# Fitting a minibinder to a Mariprofundus ferrooxydans phosphoglycerate mutase family protein

The surface this binder covers is a largely helical patch on a phosphoglycerate mutase family domain protein from Mariprofundus ferrooxydans. Tryptophan, leucine, isoleucine and proline side chains provide nonpolar footing among several carboxylates and an arginine.

Target sequence: MKRMILLRHAKSSWAQPALNDFERPLNKRGKRDAPIMGMRLKRQKKLPDKIVSSPAKRAISTAGIIAKQLDIPKSAIRKEPGIYDASAIELLAIIRNWQNAWETVLMVGHMPGIADLAWLLVENEVGPVPTCSVLEIELEINHWSDAGPGCGRLACVMTPKESAG

Starting binder: MYEEKLKEFRKYISDDPEAFRLYDEILREIERLPSKLRERAREFFLRVLADIAKYGKKNPGVAETWLRDFLAFVKRLNRKNR

Co-folded model of the target and the binder:
């Protein structure tokens, strides 16, 4: 059985118009939310064997913050250019090439691909996926190459929602 | 708008008879879904077609593989939502 943790990158900034999309950094809220979500993952003992991330600044920054909370060195994060601006079908193709030794993989990516991928894998409609959301999917497969429609179950959804309100 | 976009992408699969058969079957399966799921499935399918248009000529067999995946997904949705 394989386990996938899908994470939509934390909130990014539009404040620097000279930067292209690839280079947009996390904003203040994103820098606050990412450590919170990393701590929640650690507290639940849902530790990945491998972290795979889009190389876009907002995604790799989120992955780095999460890795720090999980005591995983940033150098262990695998950058996967194909995740940037990927559709769910492109993401599925990437997943099918993962090493079978990896049992639990955290993937940091973008909308709408993350939500569509979850829907494809678990068949149940997946609701809104705000920035920095975590979707945990348990996959009933022995090999990543067997990943496909309906192979998984949505085990957990976590979002950075906690306000005093 | 959905129908207009379908016509735009159709040309990227029309030279592959198996891909076209899968495409046609997917269209029928989408229309059987409940209306809420139908609209979301249409949007998802348009993104699949855009990917095929982008990558299909460089990657033989991609259209058939991705259309088979999507068809399996929609068929399971129909079984589950009746």
């Amino acid at each position: 059985m394989k386990r996938m943790i899908l994470l939509r990158h934390a909130k990014s900034s539009w404040a620097q118009p000279a930067l292209n999309d690839f280079e947009r950094p996390l904003n203040k809220r994103g820098k606050r939310d990412a450590p919170i979500m990393g701590m929640r993952l650690k507290r639940q003992k849902k530790l990945p064997d491998k972290i795979v991330s889009s190389p876009a600044k907002r995604a790799i920054s989120t992955a780095g913050i999460i890795a720090k909370q999980l005591d995983i060195p940033k150098s262990a994060i695998r950058k996967e250019p194909g995740i940037y601006d990927a559709s769910a079908i492109e993401l599925l193709a990437i997943i099918r090439n993962w090493q079978n030794a990896w049992e639990t993989v955290l993937m940091v990516g973008h909308m709408p691909g993350i939500a569509d991928l979850a829907w494809l894998l678990v068949e149940n409609e997946v609701g809104p996926v705000p920035t920095c959301s975590v979707l945990e999917i348990e996959l009933e497969i022995n090999h990543w190459s067997d990943a496909g429609p309906g192979c998984g179950r949505l085990a957990c959804v976590m979002t950075p929602k906690e306000s005093a309100g | 708008m959905y129908e207009e976009k379908l016509k735009e992408f159709r040309k990227y699969i029309s030279d592959d008879p198996e891909a076209f058969r899968l495409y046609d079957e997917i269209l029928r399966e989408i229309e059987r879904l409940p209306s809420k799921l139908r609209e979301r499935a249409r949007e998802f399918f348009l993104r699949v077609l855009a990917d095929i248009a982008k990558y299909g000529k460089k990657n033989p067999g991609v259209a058939e593989t991705w259309l088979r995946d999507f068809l399996a997904f929609v068929k399971r949705l129909n079984r589950k939502n009746r």

Every structure and binding effect here is predicted by computation rather than measured.

The binder has 82 residues, and every residue named below with a higher number is the target's. Binder helices 3 and 4 lie across the site, with Phe44 and Phe73 on the target's Trp119 and Leu120, and Val48 and Trp66 on its Ile89. Each trial modifies the current lead, initially the starting binder, and only improvements carry forward.

## 1. Phe44Leu + Phe73Met

Against the starting binder, Phe44Leu + Phe73Met is predicted to bind far worse. Both original rings lie on Trp119 and Leu120, with Phe44 also reaching Ala88 and Asp116, and Phe73 reaching Pro149. With aliphatic replacements, the binder cannot be placed reliably. Hydrophobicity alone seems insufficient, though either substitution could be responsible.

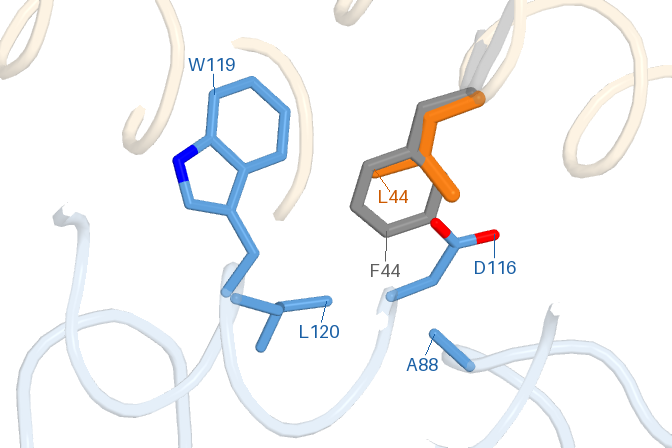
Phe44Leu beside Ala88, Asp116, Trp119 and Leu120, with the old side chain gray, the new one orange and target residues blue. Throughout, dashed lines are the polar contacts of just the one model drawn; the description keeps to bonds found in a majority of the models.

## 2. Phe73Tyr + Lys80Phe

The computed effect of Phe73Tyr + Lys80Phe is strongly unfavorable. No dependable binding arrangement emerges. Tyrosine may bury a hydroxyl in nonpolar surroundings, but the new phenylalanine could also be poorly suited where Lys80 grazes the polar Glu123 and Asn124.

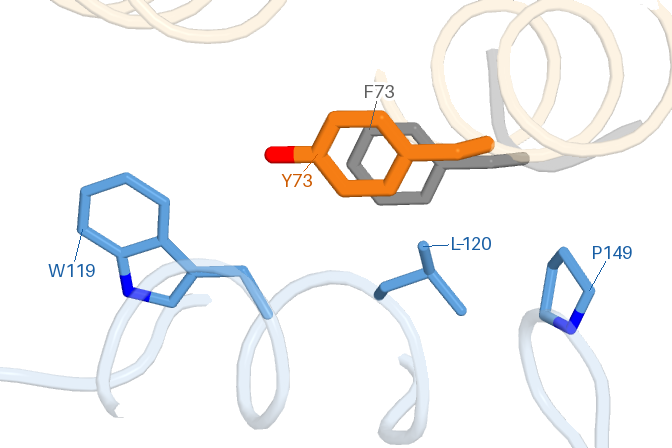
Phe73Tyr with target Trp119, Leu120 and Pro149.

## 3. Trp66Phe + Ala72Glu

Trp66Phe + Ala72Glu improves predicted binding and becomes the current lead. Both helix 4 positions keep their partners, Ile89 and Pro149 respectively. Phe44 and Phe70 now also reach Ile89, and Arg40 moves its hydrogen bond from the backbone of Val126 to that of Ala115. The smaller ring may let its neighbors close around Ile89, although the glutamate's contribution cannot be separated.

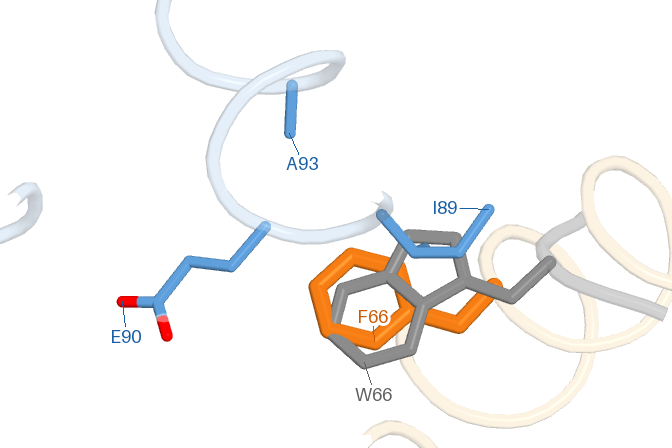
Trp66Phe with target Ile89, Glu90 and Ala93.

## 4. Phe66Tyr + Phe73Leu

Modelled binding after Phe66Tyr + Phe73Leu is far worse than the current lead's. Tyr66 stays on Ile89, while Leu73 keeps Leu120 and Pro149 but misses Trp119. Leu37 also leaves Glu125, and Phe70 leaves Ile89. Leucine plausibly cannot span the surface that the ring covers.

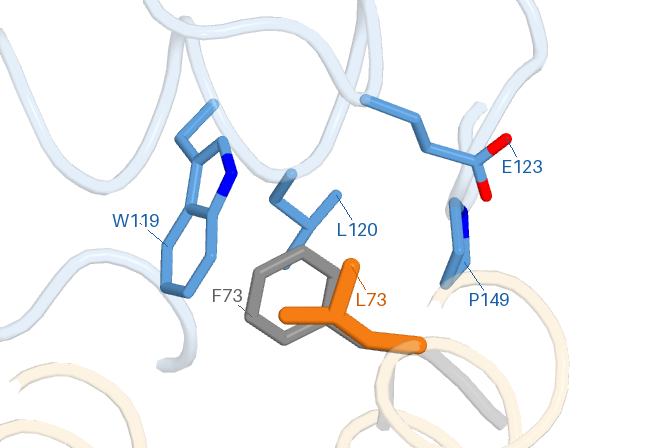
Phe73Leu with target Trp119, Leu120, Glu123 and Pro149.

## 5. Lys54Leu + Phe73Ile

Introduced into this binder, Lys54Leu + Phe73Ile severely impairs predicted binding. The binder's placement becomes uncertain. Since Lys54, on helix 3, only brushes Asp85, suspicion falls mainly on losing the ring at 73.

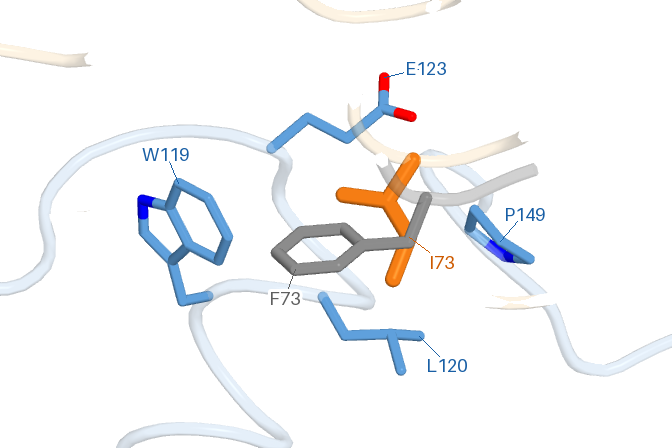
Phe73Ile with target Trp119, Leu120, Glu123 and Pro149.

## 6. Phe66Leu + Phe73Ile

Compared with the current lead, Phe66Leu + Phe73Ile is expected to bind far worse. Leu66 retains Ile89, while Ile73 keeps Leu120 and exchanges Trp119 and Pro149 for Glu123. Phe44 and Val48 both come off Ile89. New contacts, including a Lys54 salt bridge to Glu90, apparently cannot make up for the disturbed nonpolar packing.

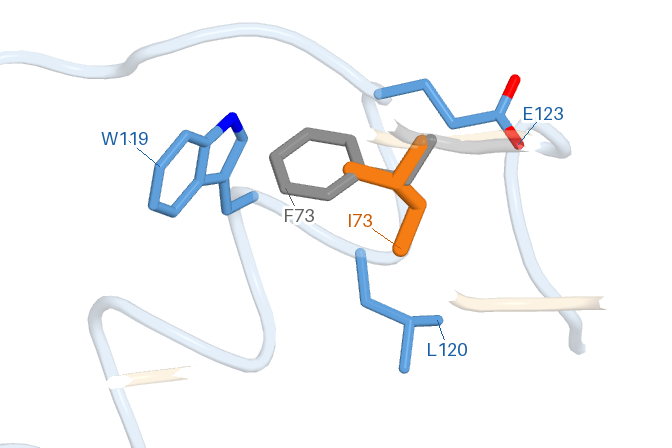
Phe73Ile with target Trp119, Leu120 and Glu123, the old binder overlaid on the new pose.

## 7. Asp69Tyr + Arg76Gln

The predicted effect of Asp69Tyr + Arg76Gln is strongly unfavorable. Helix 4 loses the salt bridges from Asp69 to Arg96 and from Arg76 to Glu123. Tyr69 rests against Leu92 and Pro149, while Gln76 only skims Pro149 and Gly150. Arg40 also loses its bridge to Asp116. Matched charges probably matter here, and neither neutral replacement supplies one.

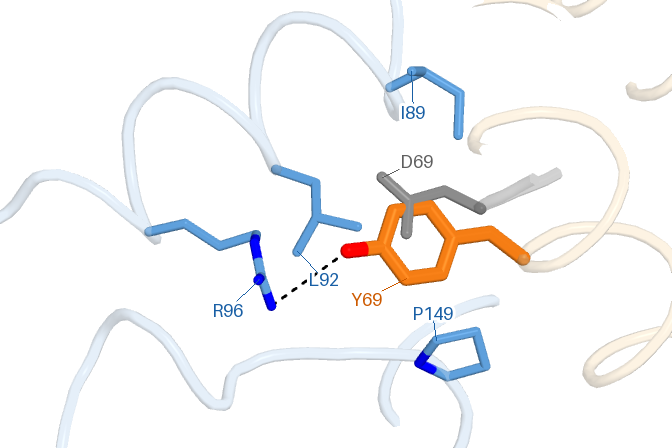
Asp69Tyr with target Ile89, Leu92, Arg96 and Pro149.

## 8. Ser14Lys + Phe44Val

Ser14Lys + Phe44Val has essentially no effect on computed binding, so the current lead stands. Loop position 14 makes no lasting target contact either way. Val44 gives up Ala88 and Ile89 but holds Asp116 and Trp119, suggesting that the ring's full reach is dispensable.

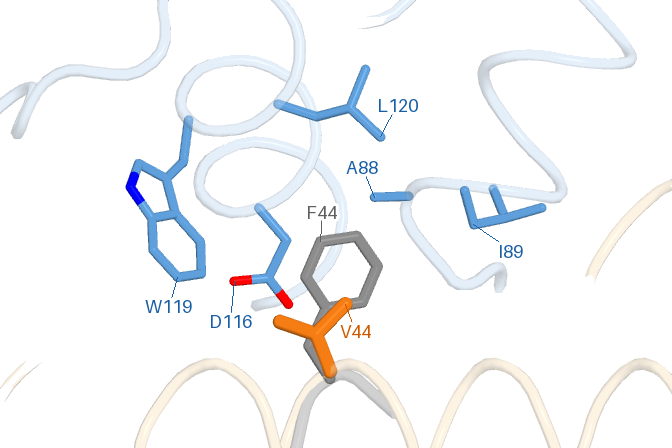
Phe44Val with target Ala88, Ile89, Asp116, Trp119 and Leu120.

## 9. Arg47Trp + Tyr55His

Predicted binding after Arg47Trp + Tyr55His is better than the current lead's, and both helix 3 substitutions carry forward. The broad indole keeps Pro112 and adds Asp85 and Ser87. His55 preserves the hydrogen bond to Glu90 without tyrosine's packing, and Lys54 gains one to the Asp85 backbone. Wider coverage of this target loop may explain the pair's advantage.

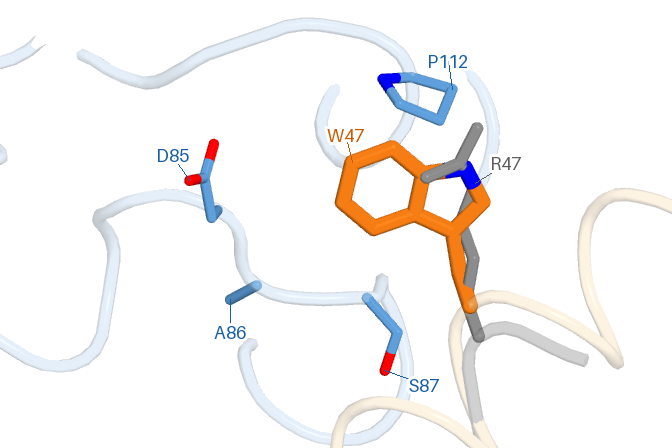
Arg47Trp with target Asp85, Ala86, Ser87 and Pro112.

## 10. Asp51Leu + Asp69Leu

In this binder, Asp51Leu + Asp69Leu greatly weakens modelled binding. No trustworthy pose remains. Asp51, on helix 3, hydrogen-bonds to the side chain and backbone of Ser87, and Asp69 pairs with Arg96. Leucine can do neither job, and either loss could matter.

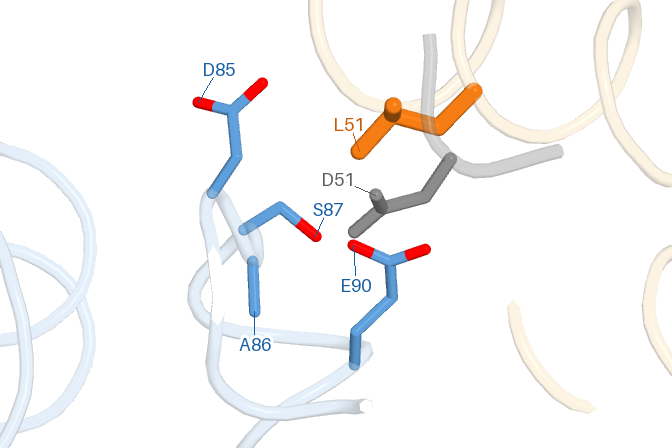
Asp51Leu with target Asp85, Ala86, Ser87 and Glu90.

## 11. Arg76Leu + Leu77Ile

Against the current lead, Arg76Leu + Leu77Ile is predicted to be about equivalent and is not kept. Leu76 forfeits the salt bridge but still lies against Glu123 and Pro149, while Ile77 keeps Trp119 and adds Glu123. The charge at 76 therefore looks replaceable when packing survives, so trial 7 may instead reflect lost packing there or the change at 69.

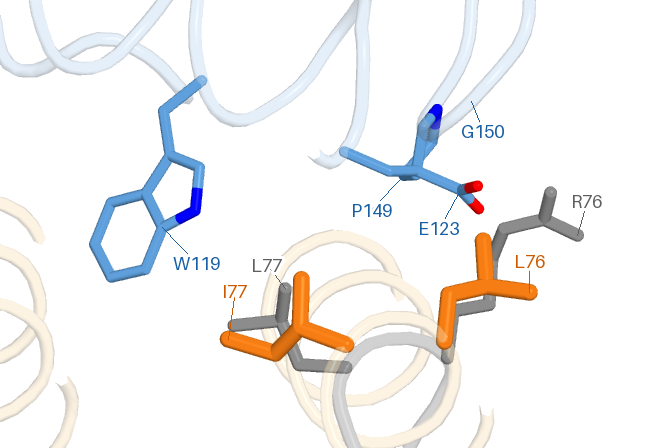
Arg76Leu + Leu77Ile with target Trp119, Glu123, Pro149 and Gly150.

## 12. Phe44Gln + Asp51Asn

The computed effect of Phe44Gln + Asp51Asn is strongly unfavorable. The binder finds no convincing position. Asparagine could in principle still hydrogen-bond to Ser87, so the likelier cause is a polar amide replacing the ring against Ala88, Ile89 and Trp119.

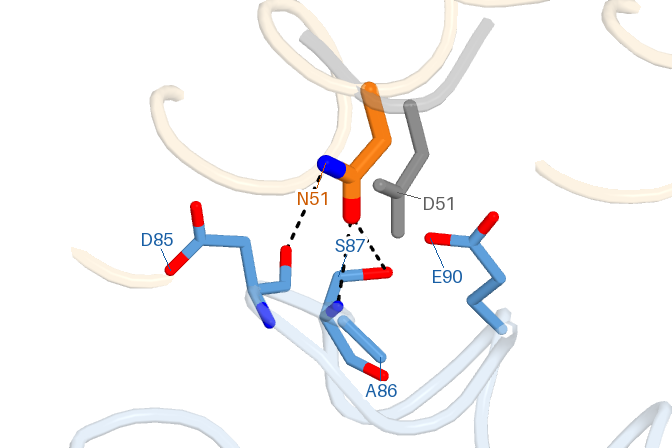
Asp51Asn with target Asp85, Ala86, Ser87 and Glu90.

## 13. Trp47Arg + Asp51Ala

Trp47Arg + Asp51Ala improves predicted binding and becomes the current lead. The restored Arg47 gives up Asp85 and Ser87 but bridges to Asp116. Ala51 sacrifices the Ser87 hydrogen bonds while removing a negative charge beside Glu90, which now pairs with Lys54 and packs against His55. Relieved repulsion is a plausible explanation, though neither substitution is tested alone.

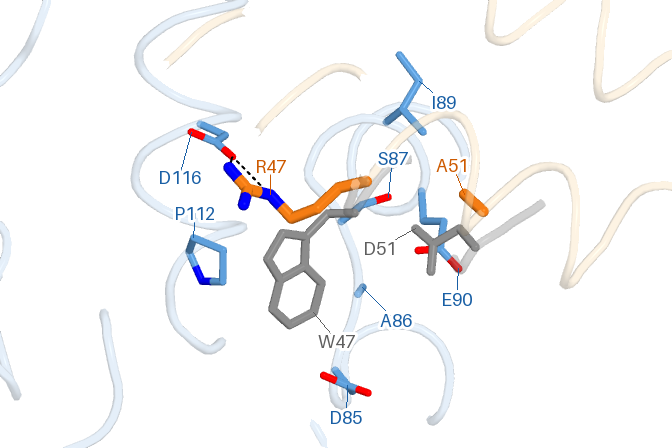
Trp47Arg + Asp51Ala with target residues including Ser87, Glu90, Pro112 and Asp116.

## 14. Phe44Val + Arg82Gln

Expected binding after Phe44Val + Arg82Gln is on par with that of the current lead, which stays. Terminal residue 82 has no persistent target contact in either form. Val44 loses Ala88 and Leu120 but again keeps Asp116 and Trp119, which seems to be enough.

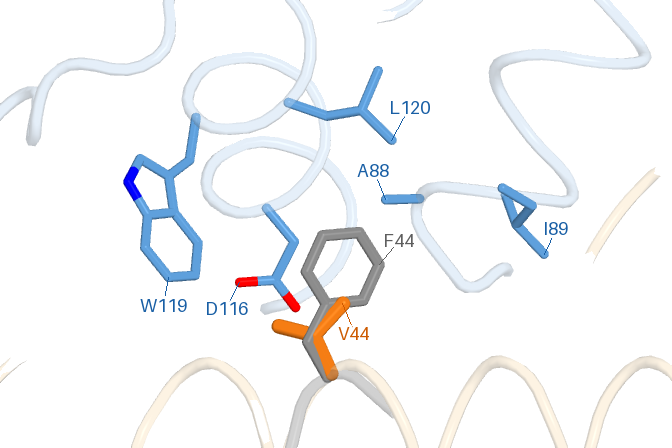
Phe44Val with target Ala88, Ile89, Asp116, Trp119 and Leu120.

## 15. Leu37Asn + Phe44Arg

Introduced together, Leu37Asn + Phe44Arg sharply impairs predicted binding. Asn37, on helix 3, all but loses leucine's contact with Glu125. Arg44 keeps Trp119 and bridges to Asp116, but Arg40 loses its own bridge there. The new charge may merely displace an existing partner while occupying a largely nonpolar spot.

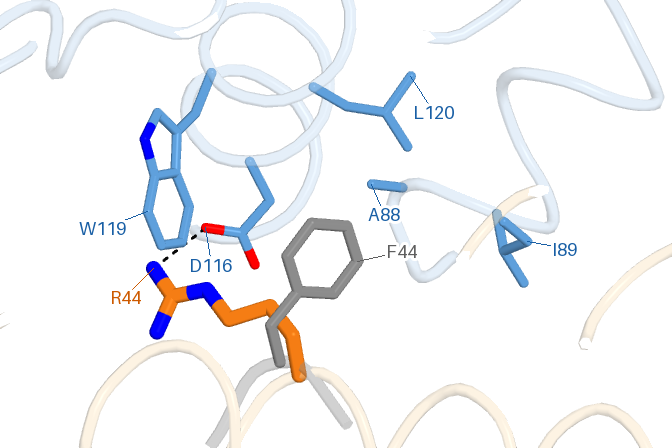
Phe44Arg with target Ala88, Ile89, Asp116, Trp119 and Leu120.

## 16. Ala41Met + Arg47Phe

Relative to the current lead, Ala41Met + Arg47Phe is computed to bind worse. Met41, on helix 3, settles against Trp119, which alanine hardly reaches. Phe47 retains Pro112 but cannot bridge to Asp116, and it lacks tryptophan's contacts with Asp85 and Ser87. That loss appears to outweigh methionine's added packing.

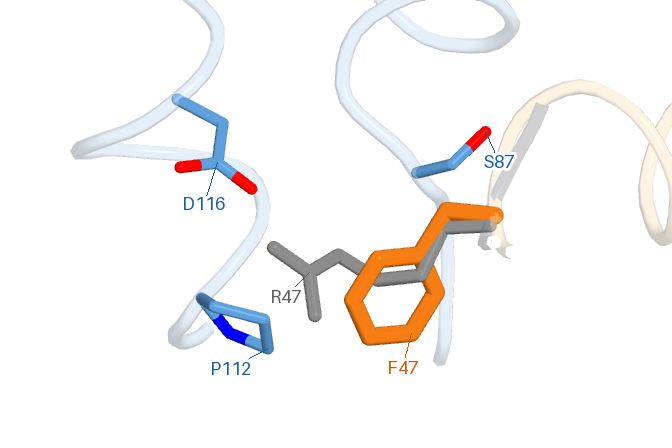
Arg47Phe with target Ser87, Pro112 and Asp116.

## 17. Lys54Arg + Glu72Met

The predicted effect of Lys54Arg + Glu72Met is about neutral, and neither is kept. Arg54 preserves the salt bridge to Glu90, and Met72 rests on Pro149 as glutamate does. Position 72 seems not to need a charge.

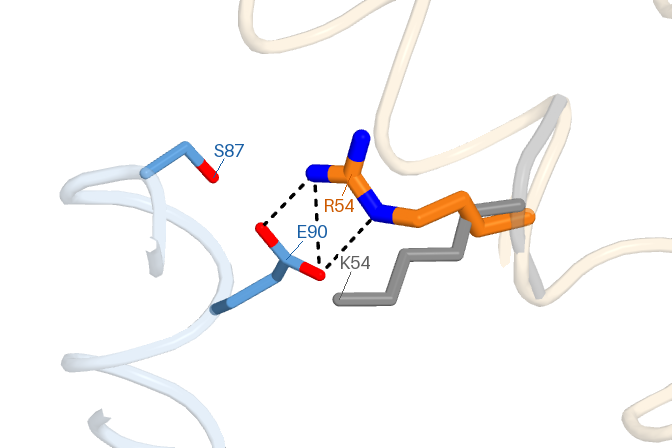
Lys54Arg with target Ser87 and Glu90.

## The best design and what the target wants

The best design comes from trial 13 and is predicted to bind far better than the start, with a confidently modelled interface. It carries Asp51Ala + Tyr55His + Trp66Phe + Ala72Glu, with position 47 back at arginine.

Final sequence: MYEEKLKEFRKYISDDPEAFRLYDEILREIERLPSKLRERAREFFLRVLAAIAKHGKKNPGVAETFLRDFLEFVKRLNRKNR

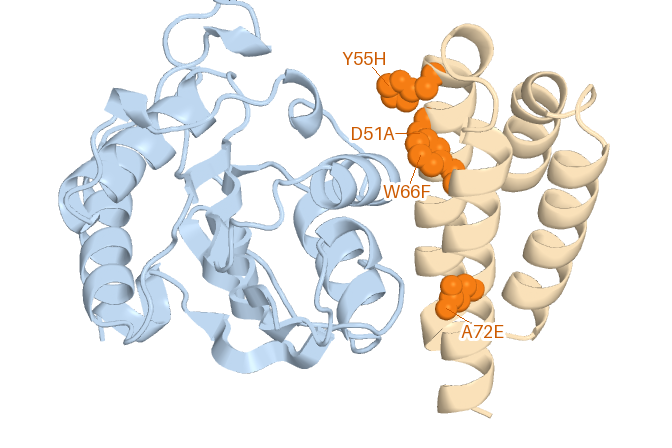
The final complex, with the target pale blue, the binder pale orange and side chains that differ from the start as orange spheres.

The predictions favor a nonpolar center over the target's Trp119, Leu120 and Ile89. Binder Phe73, spanning Trp119, Leu120 and Pro149, looks least replaceable: every design that changes it fares far worse, although each carries a second substitution. Position 44 accepts phenylalanine or valine, whereas pairs placing glutamine or arginine there do badly. Val48 and Phe66 cover Ile89, and leucine or isoleucine at 77 meets Trp119.

Around that center, the predictions favor complementary charges: Arg40 and Arg47 toward the target's Asp116, lysine or arginine at 54 toward Glu90, and Asp69 toward Arg96. Glu90 also appears well served by a small neutral residue at 51 and a hydrogen-bonding histidine at 55. Positions 72 and 76 tolerate uncharged side chains that maintain packing on Pro149. The changes to avoid are replacing Phe73, making 44 polar, and trading the salt bridges at 47 or 69 for hydrophobic bulk that gains little contact.